# Editing a nanobody against Pseudomonas acetolactate synthase

The target was acetolactate synthase from Pseudomonas, an enzyme of branched-chain amino acid synthesis, though the sequence used may represent only one domain. The binding site spanned a helical surface and nearby strand and loop residues, mixing nonpolar side chains with polar and charged ones.

Target sequence: MRYLIRAEIDADILCRLLNQFALQGHVPAEVESSRREDWLDIALRVNTLPRYRAEVIAQRMRGMVSVCSVDLHVQGAETVLSAT

Starting nanobody sequence: EVQLVESGGGLVQPGGSLTLSCAASGSISSFTIVAWYRQAPGKKRELVAGIFSEGLTFYMDSVKGRFTISRDNAKNSVYLQMNSLRAEDTAVYYCAAWRQRGSRDFAYWGQGTLVTVSS

Modelled complex:
């Protein structure tokens, strides 16, 4: 699963977004941030989070100050392999 | 309460290296993220890099490949290794330790350490 987030340019916003996963006991697998002229595009990949929890987190993010939009996308049939 | 103390700043030539340290008076493992920020004269503070308590790191594009963040739980410290320094890296660098309590996020901040990159 992948979060696509657009936010106002704010020094703290990325860490505040990442703390949402810590509350649920999870850490993103990948974190990407790109600065545009007027906003930040943030992409978070999450491998092991149940969809209903991912949707709860997305709704919390949408309620945060400086967050413009949050889109939650299921990436194709990608399989996460453990170290076996 | 947690106090954060940055050290390791100084004057360095372009292309040089510095290692910044962030020592905590309380347990650093109690924070979800420890991050480095910087503020250049006349500019807003910006995020540089961060590290999760579990060890995952992330970097802003301007420093990726040049800076490395790490942590040492035994020393209760987080480090920023800065290589290939450029004039635009000149700033006061701050360490911040982030946590969440209930629905609110907050961070503890250090006093900052000055890094000057000048020929």
């Amino acid at each position: 699963m992948r979060y696509l987030i657009r936010a106002e340019i704010d020094a703290d916003i990325l860490c505040r977004l990442l703390n949402q996963f810590a509350l649920q006991g999870h850490v993103p697998a990948e974190v990407e941030s790109s600065r545009r002229e007027d906003w930040l595009d943030i992409a978070l990949r999450v491998n092991t989070l149940p969809r209903y929890r991912a949707e709860v987190i997305a709704q919390r993010m949408r309620g945060m100050v400086s967050v413009c939009s949050v889109d939650l996308h299921v990436q194709g049939a990608e399989t996460v392999l453990s170290a076996t | 309460e947690v106090q954060l103390v940055e050290s390791g700043g100084g004057l360095v030539q372009p292309g040089g290296s510095l290692t910044l340290s962030c020592a905590a008076s309380g347990s650093i493992s109690s924070f979800t993220i420890v991050a480095w920020y910087r503020q250049a004269p006349g500019k807003k503070r910006e995020l540089v890099a961060g590290i999760f308590s579990e060890g995952l790191t992330f970097y802003m594009d301007s420093v990726k490949g040049r800076f490395t963040i790490s942590r040492d739980n035994a020393k209760n410290s987080v480090y920023l290794q800065m290589n290939s320094l450029r004039a635009e890296d000149t700033a006061v660098y701050y360490c911040a330790a982030w946590r969440q309590r209930g629905s609110r996020d907050f961070a503890y901040w250090g006093q900052g350490t000055l890094v000057t990159v000048s020929s």

All structures and binding effects described here were predicted by computer rather than measured in a laboratory. Residues are numbered sequentially along each chain, not by an antibody scheme. Each step edited the working design, meaning the best binder found up to that point.

## Step 1: T32Q, F52Y and D105N

These edits spanned the binder's three binding loops, or CDRs. Thr32 in CDR1 had hydrogen-bonded to target Asn19 and touched Ala22. Phe52 in CDR2 had rested against target Leu18, Val27 and Pro28, and Asp105 in CDR3 against target Arg16 and Asn19.

The combination was predicted to destabilize the complex and was dropped. No reliable binding arrangement emerged, and no single edit could be blamed.

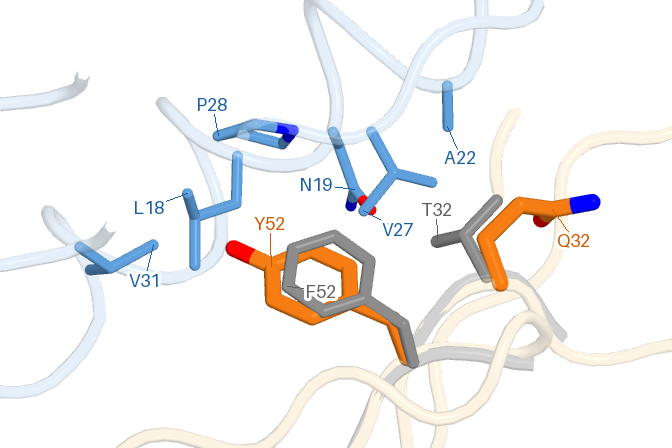
F52Y and T32Q overlaid on the earlier pose near target Leu18, Asn19 and Val27, with old side chains gray, new ones orange and target residues blue. Each close-up shows one of several predicted models, with close polar atoms joined by dashes; the text counts only contacts that most of the models share.

## Step 2: T32N and E54N

Asparagine replaced both binder Thr32, the partner of target Asn19 and Ala22, and CDR2's Glu54, which lay against target Val27.

Predicted affinity was essentially unchanged, so the working design stood. Both asparagines kept the old contacts, including the hydrogen bond to target Asn19, which an amide can make as a hydroxyl does.

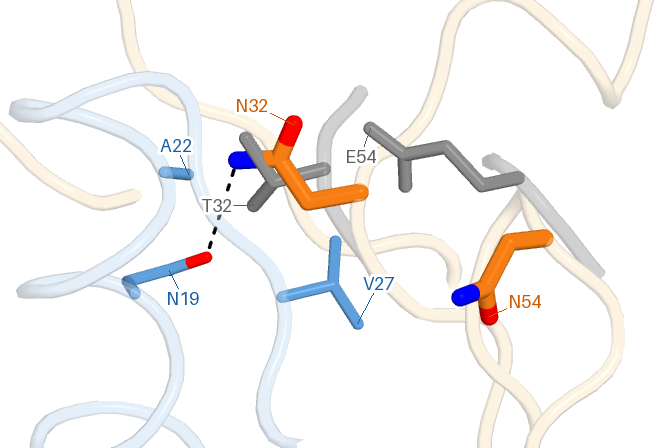
T32N and E54N beside target Asn19, Ala22 and Val27.

## Step 3: F58V

Phe58, in the binder's framework, had laid its ring against target Leu14, Leu18 and Val31. This edit shrank it to valine.

Predicted affinity decreased, the variant could not be placed with confidence, and Phe58 stayed. Valine is also hydrophobic, but was probably too short to cover a patch stretching from helix to strand.

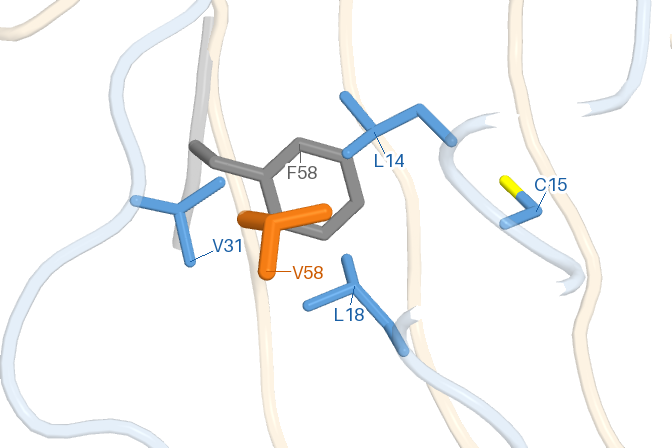
F58V with target Leu14, Leu18 and Val31.

## Step 4: I33V, F52L and Q100V

Each edit introduced a smaller, aliphatic side chain. Binder Ile33 had touched target Cys15 and Leu18, Phe52 had covered target Leu18, Val27 and Pro28, and CDR3's Gln100 had reached target Leu23.

Predicted affinity increased greatly, and this became the working design. Val33 kept its predecessor's contacts, Leu52 met target Leu18 and Pro28, and Val100 met target Asn19. Binder Thr32 also settled against target Leu18 and Asn19, while binder Leu56 traded target Val27 for Glu30. Less bulk may have let the loops sit closer to the helix, although this step did not separate the edits.

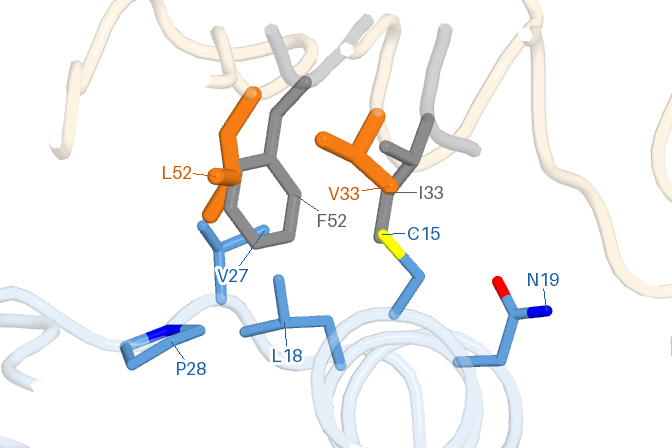
F52L and I33V near target Cys15, Leu18, Val27 and Pro28.

## Step 5: E54N

Binder Glu54, still against target Val27, was now changed to asparagine alone.

The edit was predicted to stabilize the complex and was kept. Asn54 retained that contact and added a hydrogen bond to the backbone of target Pro28, while binder Asp105 lost touch with target Asn19. The new bond was the likely benefit: an amide can donate hydrogen to a backbone carbonyl, whereas a charged carboxylate cannot. It had not appeared in step 2, suggesting that the surrounding residues mattered.

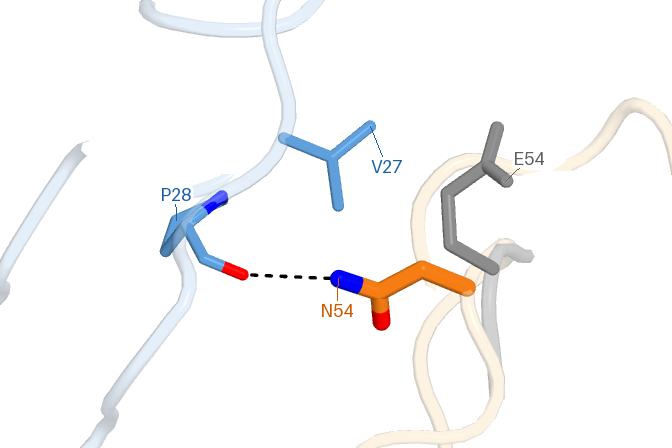
E54N beside target Val27 and Pro28.

## Step 6: T32L

Leucine replaced binder Thr32, which had touched target Leu18, Asn19 and Ala22 and hydrogen-bonded to Asn19.

This was expected to hurt binding, so threonine remained. Leu32 touched target Asn19 and Ala22 but lost the Leu18 contact and the hydrogen bond. Removing a polar partner from the target's amide probably contributed to the cost.

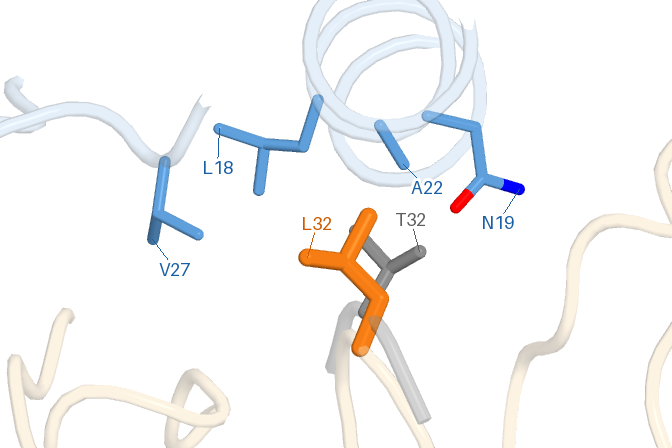
T32L with target Leu18, Asn19 and Ala22.

## Step 7: L56A and D105E

One edit shortened CDR2's Leu56, which had rested on target Ala29 and Glu30. The other lengthened binder Asp105, which had touched target Arg16.

Together they increased predicted affinity, and both were carried forward. Ala56 only grazed target Pro28 and Ala29, Glu105 lay against target Asn19 and hydrogen-bonded to it, and binder Leu52 gained contact with target Val31. Either glutamate's longer reach or a closer fit of CDR2 could have explained the gain.

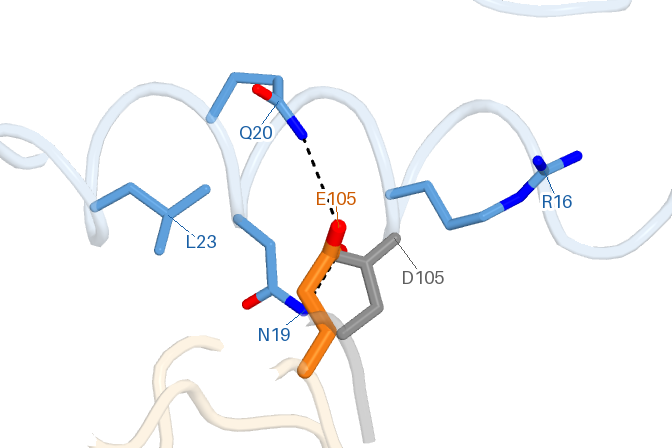
D105E near target Arg16, Asn19, Gln20 and Leu23.

## Step 8: L52I, A56K and F58T

Binder Leu52 had contacted target Leu18, Val27, Pro28 and Val31, and Phe58 had covered target Leu14, Leu18 and Val31. Both became beta-branched residues, while Ala56, just brushing target Pro28 and Ala29, became lysine.

The set was predicted to destabilize the complex severely and was discarded. It yielded no dependable structure. Losing the Phe58 ring was a plausible cause given step 3, but the other edits may have contributed.

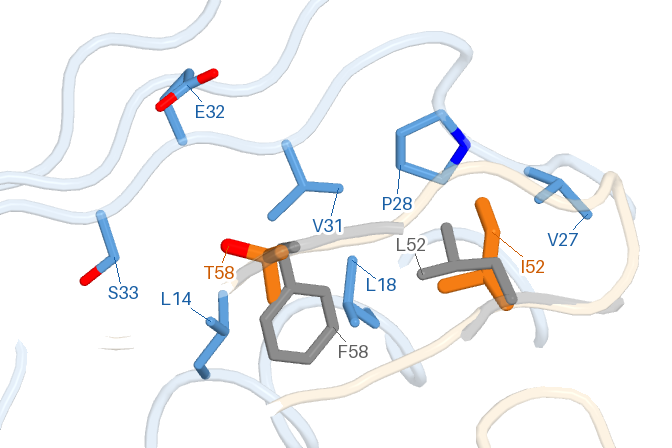
L52I and F58T overlaid on the earlier pose near target Leu14, Leu18 and Val31.

## Step 9: S53I and W98R

Ser53 in CDR2 had only skimmed target Val27, whereas Trp98 in CDR3 had spread across target Asp12, Cys15 and Arg16. They became isoleucine and arginine, respectively.

Predicted affinity decreased sharply, and neither edit was kept. The binding geometry was uncertain. Although arginine might in principle pair with target Asp12, it removed a broad aromatic surface and may have brought positive charge too near target Arg16.

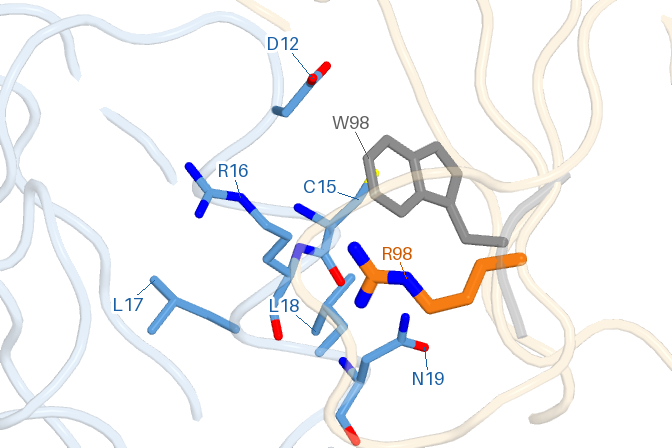
W98R overlaid on the earlier pose near target Asp12, Cys15 and Arg16.

## Step 10: R99L

Leucine took the place of CDR3's Arg99, which had made only glancing contact with target Asn19.

The edit was expected to help binding and joined the working design. Leu99 touched the same residue just as lightly, so the contacts did not explain the gain.

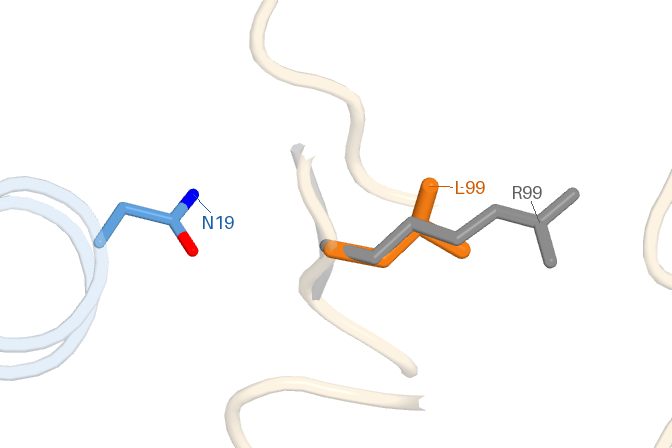
R99L beside target Asn19.

## Step 11: S103V

Ser103 in CDR3, scarcely in reach of target Leu23, became valine.

Predicted affinity held about level, and serine was retained. Val103 remained at the margin, apparently burying little of its added surface. A salt bridge between binder Lys64 and target Glu32 disappeared without an evident net cost.

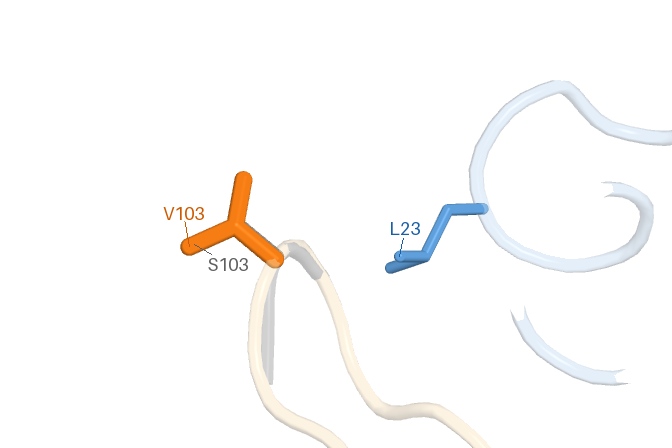
S103V beside target Leu23.

## Step 12: T32Y, A56W and W98R

Large aromatics replaced binder Thr32, the hydrogen-bond partner of target Asn19, and binder Ala56, near target Pro28 and Ala29. Arginine again replaced Trp98, which had covered target Asp12, Cys15 and Arg16.

A large decrease in predicted affinity ruled the variant out, and no trustworthy pose was found. Sharing W98R with step 9 cast suspicion on that edit, though crowding by the new rings was also possible.

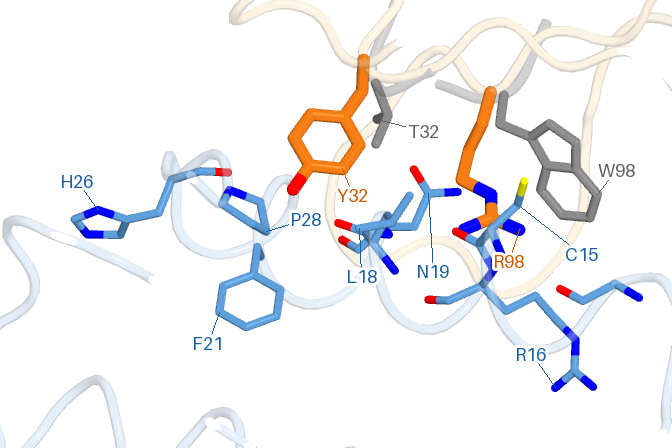
T32Y and W98R overlaid on the earlier pose near target Asp12, Cys15, Arg16 and Asn19.

## Step 13: T32L

Leucine was tried again in the updated working design, where binder Thr32 still touched target Leu18, Asn19 and Ala22 and made its hydrogen bond.

Once more the edit was predicted to destabilize the complex and was set aside. Leu32 kept those neighbors and added target Val27, but could not hydrogen-bond to target Asn19. Extra nonpolar contact apparently did not make up for the missing bond.

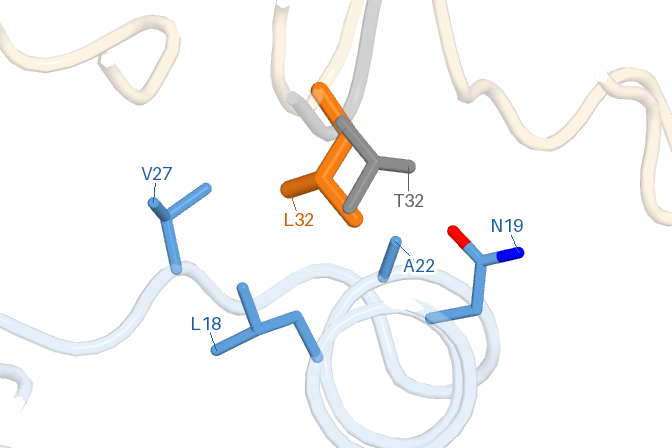
T32L with target Leu18, Asn19, Ala22 and Val27.

## Step 14: T32N, S53I and N54F

Before these edits, binder Thr32 sat against target Leu18, Asn19 and Ala22, and Ser53 grazed target Val27. Binder Asn54 touched that valine and hydrogen-bonded to the backbone of target Pro28.

The combination was expected to hurt binding greatly and was rejected. Asn32 hydrogen-bonded to target Asn19 and the Leu18 backbone, and Ile53 and Phe54 both lay against target Val27, but the bond to Pro28 was gone. That loss and the added CDR2 bulk were plausible causes, though no edit was isolated.

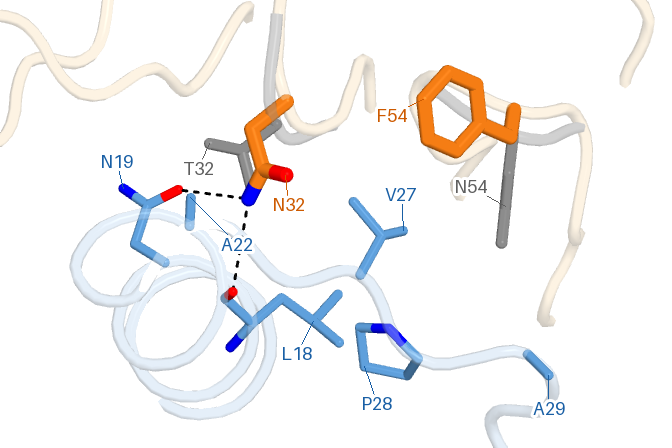
T32N and N54F near target Leu18, Asn19, Val27 and Pro28.

## Step 15: S103T

This edit added a methyl group to binder Ser103, at the fringe of target Leu23.

No appreciable change in affinity was predicted, and the working design stayed as it was. Like valine, threonine hardly met the target, suggesting that this position contributed little.

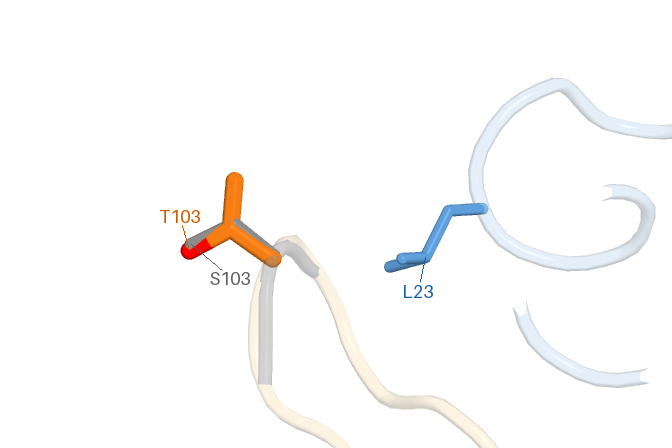
S103T beside target Leu23.

## Step 16: L52F

Binder Leu52, nestled among target Leu18, Val27, Pro28 and Val31, was returned to its original phenylalanine.

Predicted affinity decreased steeply, so leucine stayed. The variant had no reliable pose, but the rigid ring may no longer have fitted the remodelled interface. This supported a role for F52L in step 4 without showing that it produced the whole gain.

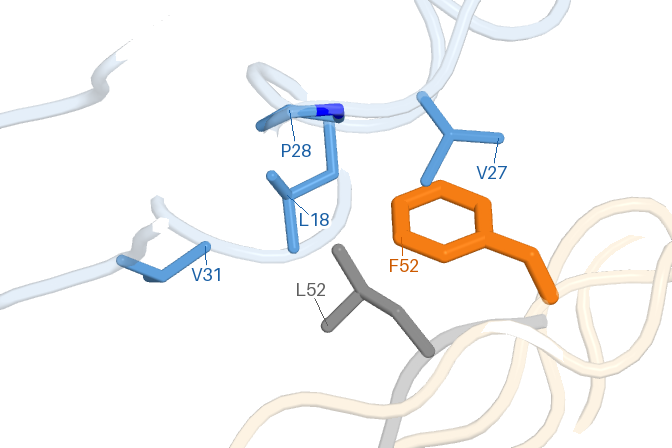
L52F with target Leu18, Val27, Pro28 and Val31.

## Step 17: V33R, N54Y and W98V

Arginine replaced binder Val33, which had touched target Cys15 and Leu18. Tyrosine replaced Asn54, the partner of target Val27 and Pro28, and valine replaced Trp98, which had covered target Asp12, Cys15 and Arg16.

These edits were predicted to destabilize the complex greatly and were not adopted. Without a confident structure, a buried charge, a lost hydrogen bond and reduced aromatic contact all remained possible reasons.

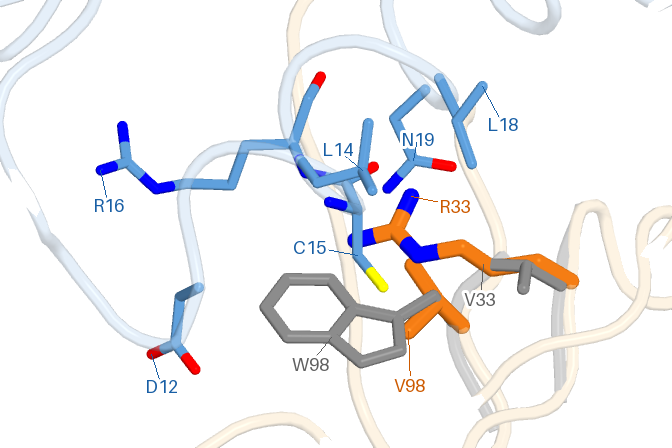
V33R and W98V overlaid on the earlier pose near target Asp12, Cys15, Arg16 and Leu18.

## The final design and the target's preferences

The best design was the one reached in step 10, carrying I33V, F52L, E54N, L56A, R99L, Q100V and D105E. Its predicted affinity was far above that of the start, and its interface was modelled with confidence.

Final sequence: EVQLVESGGGLVQPGGSLTLSCAASGSISSFTVVAWYRQAPGKKRELVAGILSNGATFYMDSVKGRFTISRDNAKNSVYLQMNSLRAEDTAVYYCAAWLVRGSREFAYWGQGTLVTVSS

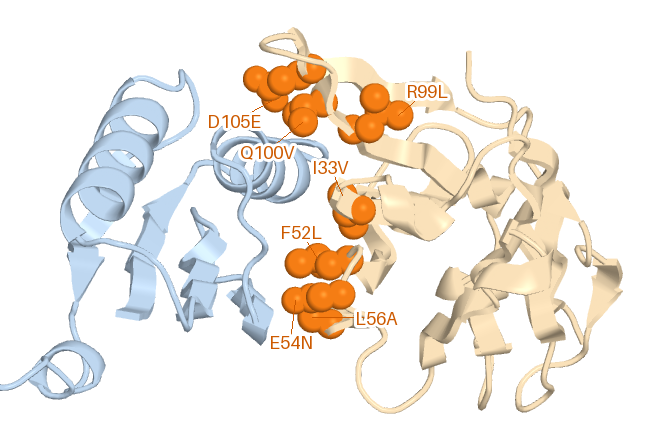
The final complex, with the target pale blue, the binder pale orange and side chains that differ from the start as orange spheres.

The predictions favored nonpolar side chains of well-matched size around target Leu18: leucine at binder position 52, phenylalanine at 58 and, with less direct evidence, valine at 33. Along the helix, binder Trp98 covered target Asp12, Cys15 and Arg16, while Val100 finally met target Asn19, Ala22 and Leu23.

Around that core, they favored hydrogen-bonding residues: binder Thr32 for target Asn19, Asn54 for the backbone of target Pro28, and Glu105, introduced alongside Ala56, for target Asn19 and Gln20. The framework also took part, with Arg45 and Lys64 forming salt bridges to target Asp12 and Glu32, respectively, though neither was edited. Leucine was preferred over arginine at binder position 99 for unclear reasons, and small substitutions at 103 made little difference.

The predictions argued against shrinking binder Phe58, restoring phenylalanine at 52 or exchanging Thr32 for leucine. They also disfavored every variant that removed Trp98 or placed an aromatic ring at 54, although those edits were only tried in combination with others.